Side-chain replacements in a minibinder against a Chloroflexota cyclase domain protein

The binder covered one face of a target helix, rich in small side chains and glutamines, together with the neighbouring strand and loop. The target was an adenylate/guanylate cyclase domain-containing protein from a Chloroflexota bacterium. All structures and binding effects were computed rather than measured, and may be mistaken.

Target sequence: MSLPTGTVTFFFSDIEGSTRLIQQLGERYPDVLLAHHTVLRQALAEHGGSELRTEGDSFFIVFGSALDACSGAAAAQQALQSHAWPEGGRVQVRIGLHTGEATLVGNEYLGLDVHRRCSSRKRRARSSITCFHPA

Starting binder, 71 residues: NLAEFAAAFLNFMNDPKSEEERERNQKILKGFLKILKEAKKEGKSDDEALEALMKLFKEHMSPEDFERILQ

In silico complex, binder last:
């Protein structure tokens, strides 16, 4: 299976209010985090997404088309809304989608790693087009 | 563009202001998925899909909500 090239659409997400969820759920949080991973991975893969990385509650996925990315994102939100979460443990995610031109060299996208850095914090002088640092 | 518009819409629907809005958002999300599935099956362009999604949103959202998503 190969990663897409040319015009691609990147998906990224994180859990809204994750600090509050951790505090409310305590020992139950790992199971909720795992369920969230399973729901997102299934929905995104069913719509043609290729996982680039997962860091805690954050996902980075690439799609070969904007239609597939939008379908996957919507399916993921629907699946999260319909999932039977424990009381106080409902998971909502914040989603970013960005369509742009990408060059793939080996398994690395040149200049498109800004979403990974942005999800780790608020930073940076780089845009999603010029800033890609594969792990 | 289609991707950025879709993300803004999906994130907006995480914050309904009432039970009425929550039910509306669930209906919109089903329509969203249906429109995108049909667009892929029919080979529609991103712009054609975006136009269809905008019609869906205008059918179910107040002008105030629609403006908030676009800002």
């Amino acid at each position: 299976m190969s990663l897409p090239t040319g015009t691609v659409t990147f998906f990224f997400s994180d859990i809204e209010g994750s600090t509050r969820l951790i505090q409310q759920l305590g020992e139950r949080y790992p199971d909720v985090l795992l369920a969230h991973h399973t729901v997102l991975r299934q929905a995104l893969a069913e719509h043609g997404g290729s996982e680039l990385r997962t860091e805690g509650d954050s996902f980075f996925i690439v799609f070969g088309s904007a239609l597939d990315a939008c379908s996957g994102a919507a399916a993921a939100q629907q699946a999260l809304q319909s999932h039977a979460w424990p009381e106080g443990g409902r998971v909502q995610v914040r989603i970013g989608l960005h369509t742009g031109e990408a060059t793939l060299v080996g398994n690395e996208y040149l200049g498109l790693d800004v979403h990974r850095r942005c999800s780790s914090r608020k930073r940076r002088a780089r845009s999603s087009i010029t800033c890609f640092h594969p792990a | 563009n289609l991707a950025e518009f879709a993300a803004a819409f999906l994130n907006f629907m995480n914050d309904p202001k009432s039970e009425e809005e929550r039910e509306r958002n669930q209906k919109i999300l089903k329509g969203f998925l249906k429109i995108l599935k049909e667009a892929k099956k029919e080979g529609k362009s991103d712009d054609e899909a975006l136009e269809a999604l905008m019609k869906l949103f205008k059918e179910h959202m107040s002008p105030e909500d629609f403006e908030r998503i676009l800002q």

Binder helix 1 lay along the target helix and strand, while helix 2 covered the target helix from L67 to Q78. Each trial altered the best design so far, called the baseline. Replacement positions always refer to the binder.

1. Against the baseline, L to G at position 10 with N to E at position 14 was predicted to lose heavily on binding. In helix 1, L10 had packed against target A73 and A74, whereas glycine only grazed target Q77. E14 rested on Q77 but lacked the asparagine's hydrogen bond to the target V93 backbone. Either loss could have contributed, as could glycine's tendency to loosen helices.

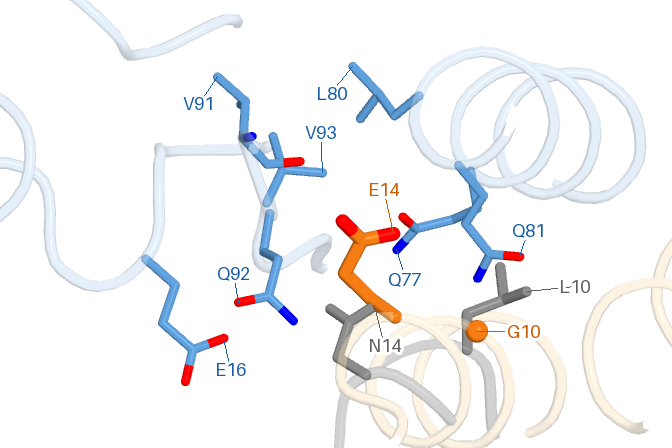
L to G at position 10 and N to E at position 14, with old side chains gray, new ones orange and target residues, including Q77, Q92 and V93, blue. Throughout, dashed lines are the polar contacts of just the one model drawn; the discussion ignores those that don't recur across predictions.

2. Relative to the baseline, F to L at position 32 with A to P at position 49 lowered predicted affinity. The helix 2 phenylalanine had covered target C70 and A74, which leucine scarcely reached. P49 gained packing against target L67, but proline may have distorted helix 3. The two effects were not separated.

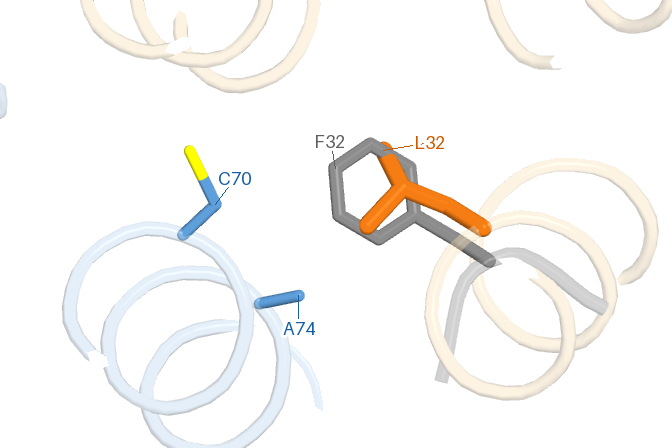
F to L at position 32, beside target C70 and A74.

3. With K to V at position 30 and D to Q at position 46, the modelled interaction was essentially unaffected. Position 30, in helix 2, only brushed target Q78 with either residue. In helix 3, glutamine turned a marginal contact with target A66 into packing, without evident benefit. The starting design remained the baseline.

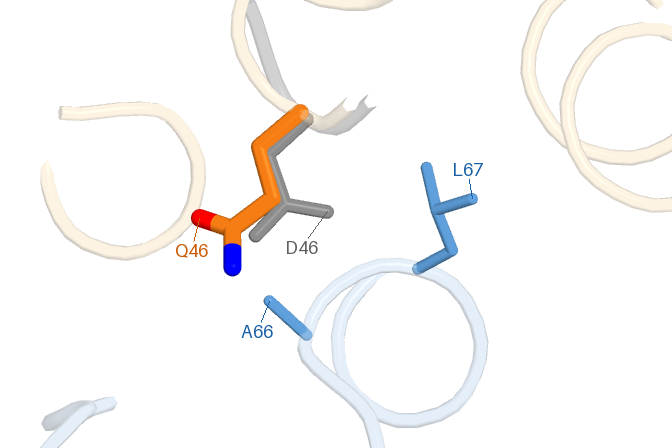
D to Q at position 46, beside target A66 and L67.

4. For L to I at position 10 with A to S at position 39, the model expected binding to fall. Isoleucine kept the packing against target A73 and A74 and added Q77, while S39 in helix 2 still met target L67. The contacts did not explain the decline, although both new residues generally favour helices less than those they replaced.

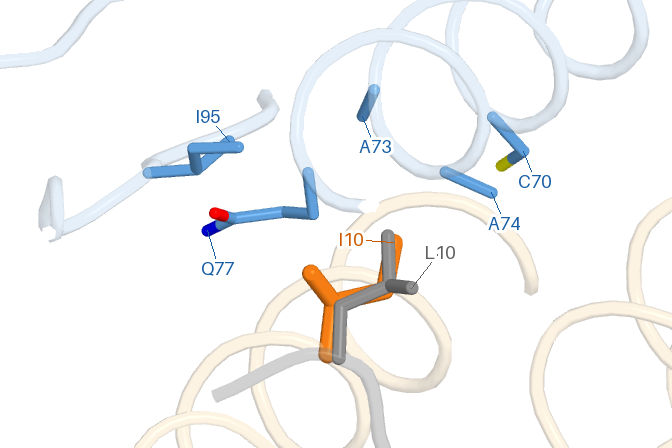
L to I at position 10, near target A73, A74 and Q77.

5. After F to L at position 32 and K to H at position 40, the complex was predicted to stay about as strong as before. Leucine again drew back from target C70 and A74, and histidine gave up the helix 2 salt bridge to target D68. New hydrogen bonds, from the binder L10 backbone to target Q77 and from binder Q26 to target Q81, may have compensated. Neither replacement was kept.

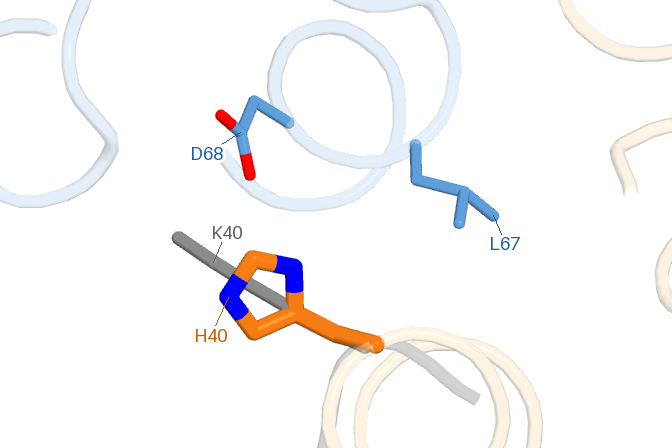
K to H at position 40, beside target L67 and D68.

6. For A to V at position 3 with D to H at position 15, the predicted outcome was a gain of affinity. In helix 1, valine retained alanine's contact with target L97 and also reached A66. In the following loop, D15 had lacked a stable partner, whereas histidine hydrogen-bonded to target E16, an acidic residue unlikely to welcome aspartate. Either change could have helped, and both entered the baseline.

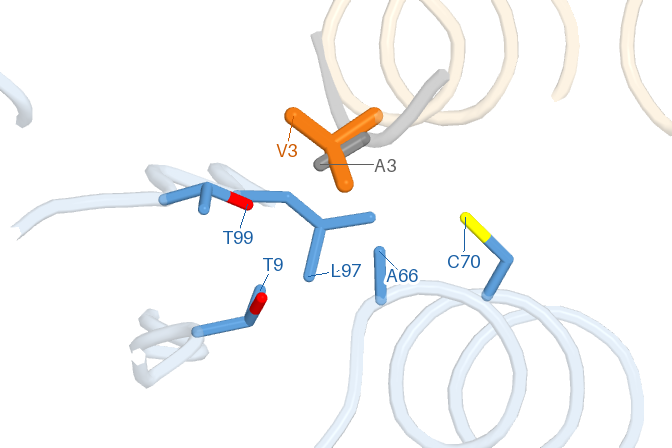
A to V at position 3, near target A66, C70 and L97.

7. Against the new baseline, F to D at position 32 with A to F at position 39 lost heavily on computed binding. Neither new residue held a lasting contact, so their predecessors' packing against target C70, A74 and L67 disappeared. Binder L2 and A6 also left target C70. A charge facing a nonpolar patch, a bulky ring in alanine's place, or both may have shifted the binder.

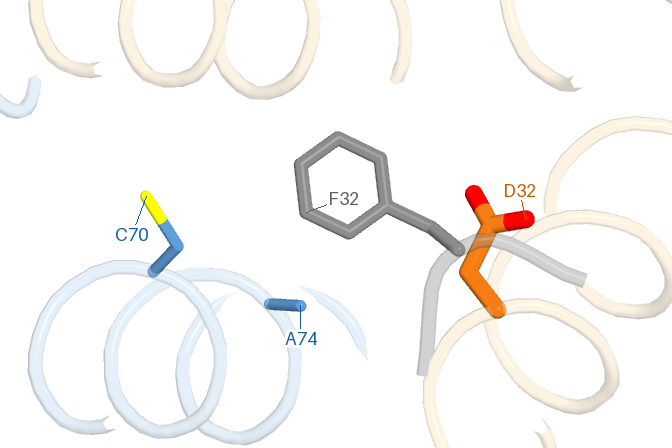
F to D at position 32, with target C70 and A74.

8. Changing V to Q at position 3 kept predicted affinity near the baseline. Glutamine still lay against target L97 and exchanged packing on A66 for a hydrogen bond to target T99. The site therefore appeared to tolerate a longer, polar side chain, but valine was retained.

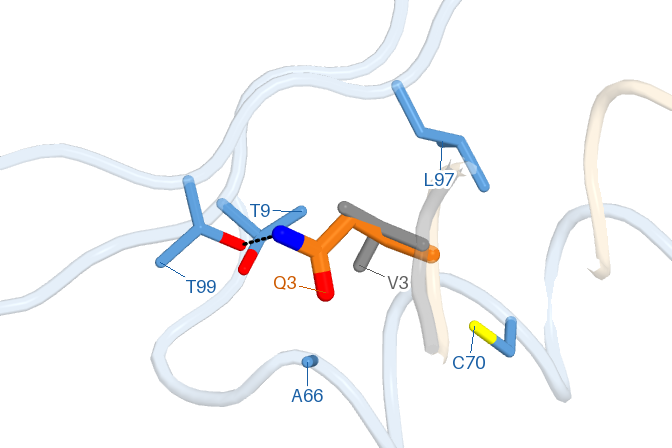
V to Q at position 3, near target A66, L97 and T99.

9. With K to Y at position 40, interaction with the target was predicted to be disfavoured. Lysine had formed a salt bridge with target D68, whereas uncharged tyrosine only skimmed L67 and D68. The lost charge pair was a plausible cause. The same loss had been tolerated in trial 5, but alongside another replacement and new hydrogen bonds.

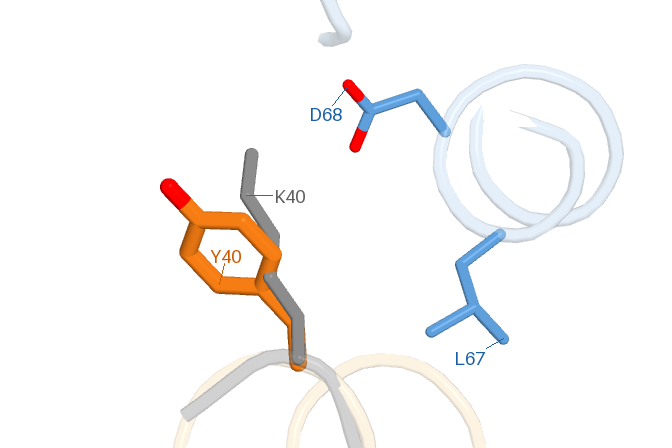
K to Y at position 40, beside target L67 and D68.

10. For N to E at position 14 with L to M at position 33, the model expected binding to hold. Glutamate lost the hydrogen bond to the target V93 backbone, perhaps offset by a salt bridge to target R90, a hydrogen bond to Q81 and packing on Q77. In helix 2, methionine stayed on target A74 and A75 while trading S71 for Q78. The baseline was unchanged.

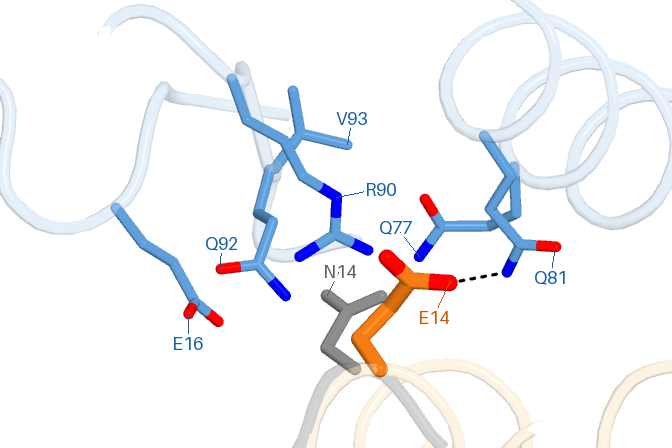
N to E at position 14, near target Q81, R90 and V93.

11. Following L to I at position 2 and N to S at position 11, the modelled complex remained about as strong. In helix 1, isoleucine kept target C70 but left A66. The shorter serine lost both packing on target R94 and the hydrogen bond to the I95 backbone. Gains elsewhere, including a hydrogen bond from binder K40 to target S71, may have balanced this. Neither replacement was adopted.

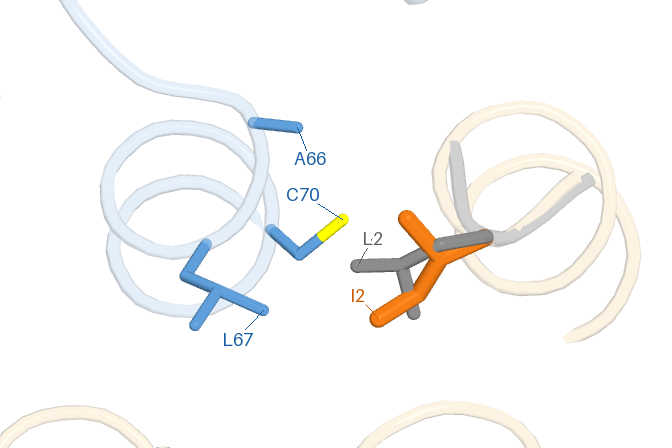
L to I at position 2, beside target A66, L67 and C70.

12. For L to G at position 10 with A to G at position 39, the prediction was a large loss of affinity. L10 had covered target A73, A74 and Q77, and A39 had met target L67. The glycines left only a faint touch on Q77. Together with trial 1, this suggested that position 10 needed bulk, although glycine was never tested there alone.

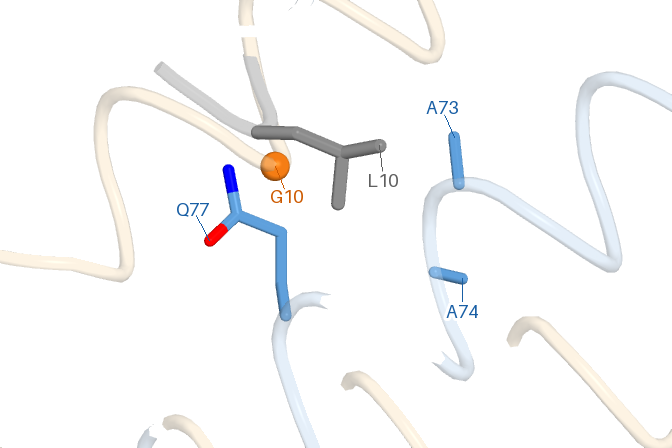
L to G at position 10, with target A73, A74 and Q77.

13. Against the baseline, N to Y at position 14 was expected to lose on binding by a wide margin. Tyrosine packed against target Q77, Q92 and V93 but forfeited the hydrogen bond to the V93 backbone. Glutamate had also lost that bond in trial 10, yet found new polar partners. The ring found none and may have been too bulky.

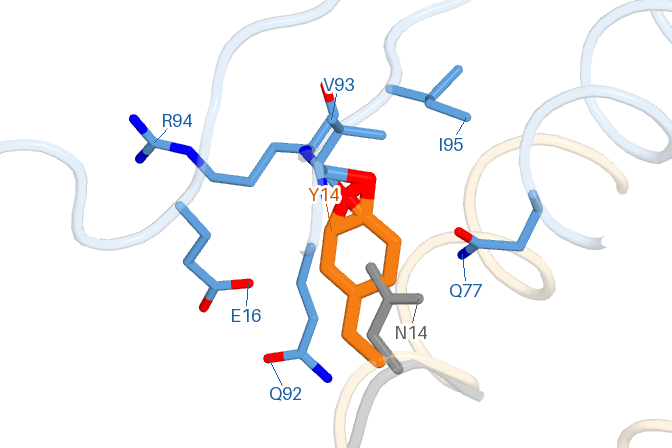
N to Y at position 14, near target Q77, Q92 and V93.

14. Replacement of D to F at position 46 left computed affinity at about the baseline level. Aspartate had hardly reached the target from helix 3, whereas phenylalanine covered target A66, L67 and C70. However, binder L2 and A6 lost target C70, and binder A39 lost target L67. The ring seemed merely to redistribute packing and was not kept.

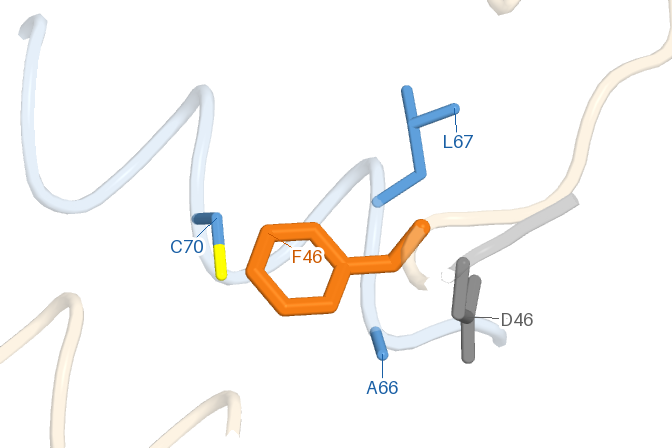
D to F at position 46, beside target A66, L67 and C70.

15. With V to A at position 3 and L to I at position 33, the predicted interaction was little affected. Alanine kept target L97 but lost A66, while isoleucine kept target A74 and exchanged S71 and A75 for Q78. Tolerance of the reversion hinted that H15 mattered more in trial 6, though the second replacement left this uncertain. The baseline stood.

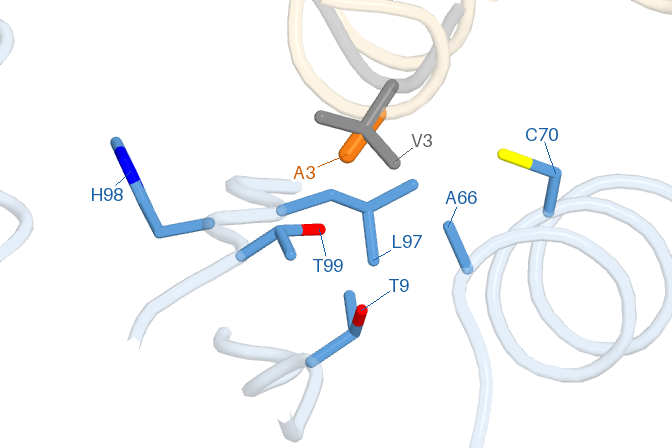
V to A at position 3, near target A66, C70 and L97.

16. For A to W at position 49, the model expected binding to stay level. Alanine had only grazed target L67, whereas tryptophan spread from helix 3 over A66, L67 and C70. As in trial 14, binder L2 and A6 lost target C70, suggesting competition for one patch. Tryptophan was not carried forward.

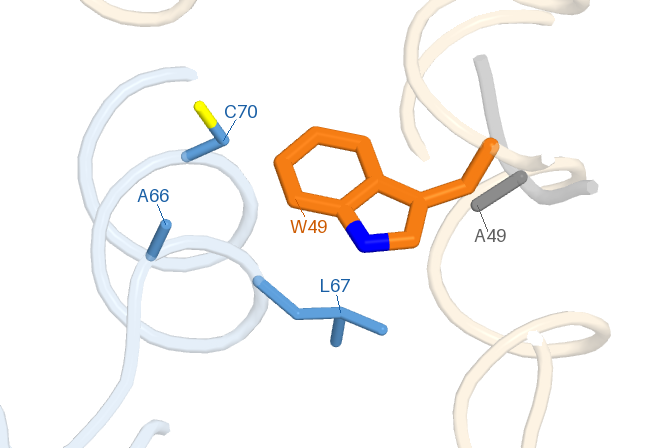
A to W at position 49, beside target A66, L67 and C70.

17. After L to I at position 29, the complex kept roughly the same predicted strength. The helix 2 leucine had touched target A74, Q77 and Q78, while isoleucine retained only A74. Packing against those glutamines from this position thus seemed dispensable. Leucine remained in the baseline.

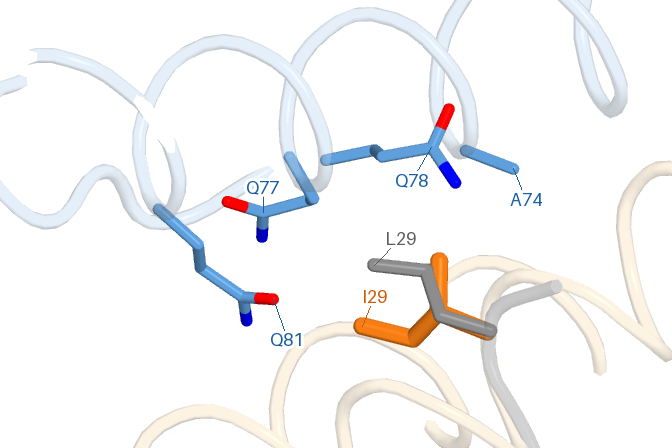
L to I at position 29, near target A74, Q77 and Q78.

18. For F to M at position 32, the predicted outcome was a gain of affinity. Methionine only brushed target A74, where phenylalanine had packed against C70 and A74, so its own contacts did not explain the gain. Elsewhere, binder L2 regained target L67, and binder L10 added packing on target I95 and a backbone hydrogen bond to Q77. The flexible, unbranched side chain may have let helix 1 settle better. It was kept.

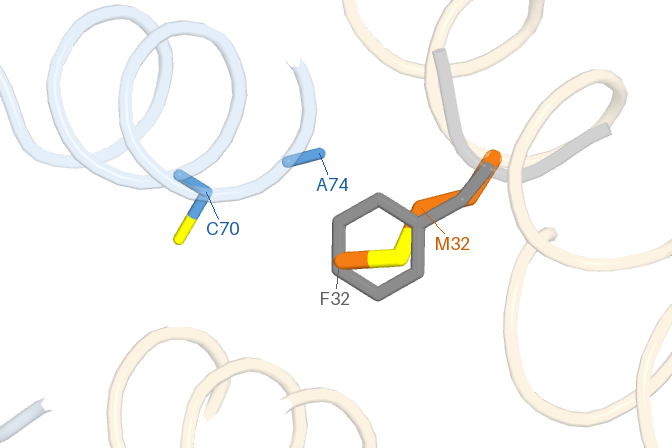
F to M at position 32, beside target C70 and A74.

The best design came from trial 18 and combined A to V at position 3, D to H at position 15 and F to M at position 32. It was predicted to bind far better than the starting design, with a confidently modelled interface.

Final binder: NLVEFAAAFLNFMNHPKSEEERERNQKILKGMLKILKEAKKEGKSDDEALEALMKLFKEHMSPEDFERILQ

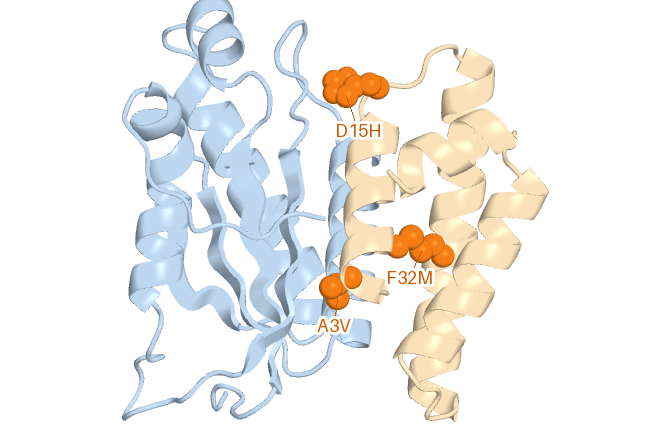
The whole final complex, with the target pale blue, the binder pale orange and side chains that differ from the start shown as orange spheres.

Overall, the predictions favoured nonpolar side chains over the target helix and adjacent strand. Binder L2, V3, A6 and A7 covered target A66, L67, C70 and L97, while binder L29, L33, L36 and A39 lined the target helix. Leucine appeared best suited to position 10, over target A73 and A74. At position 32, methionine was preferred to phenylalanine despite touching the target less.

Around this core, the predictions favoured matched polar groups: binder N11 and N14 against the target strand backbone, binder H15 with target E16, binder Q26 with target Q81, and binder K40 with target D68. Positions 2, 3, 11, 29 and 33 tolerated the alternatives tried, and large aromatic residues on helix 3 brought no net benefit. The predictions argued against tyrosine at position 14 or 40. On the evidence of paired replacements only, they also discouraged glycine or isoleucine at 10, aspartate at 32, proline at 49, and glycine, serine or phenylalanine at 39.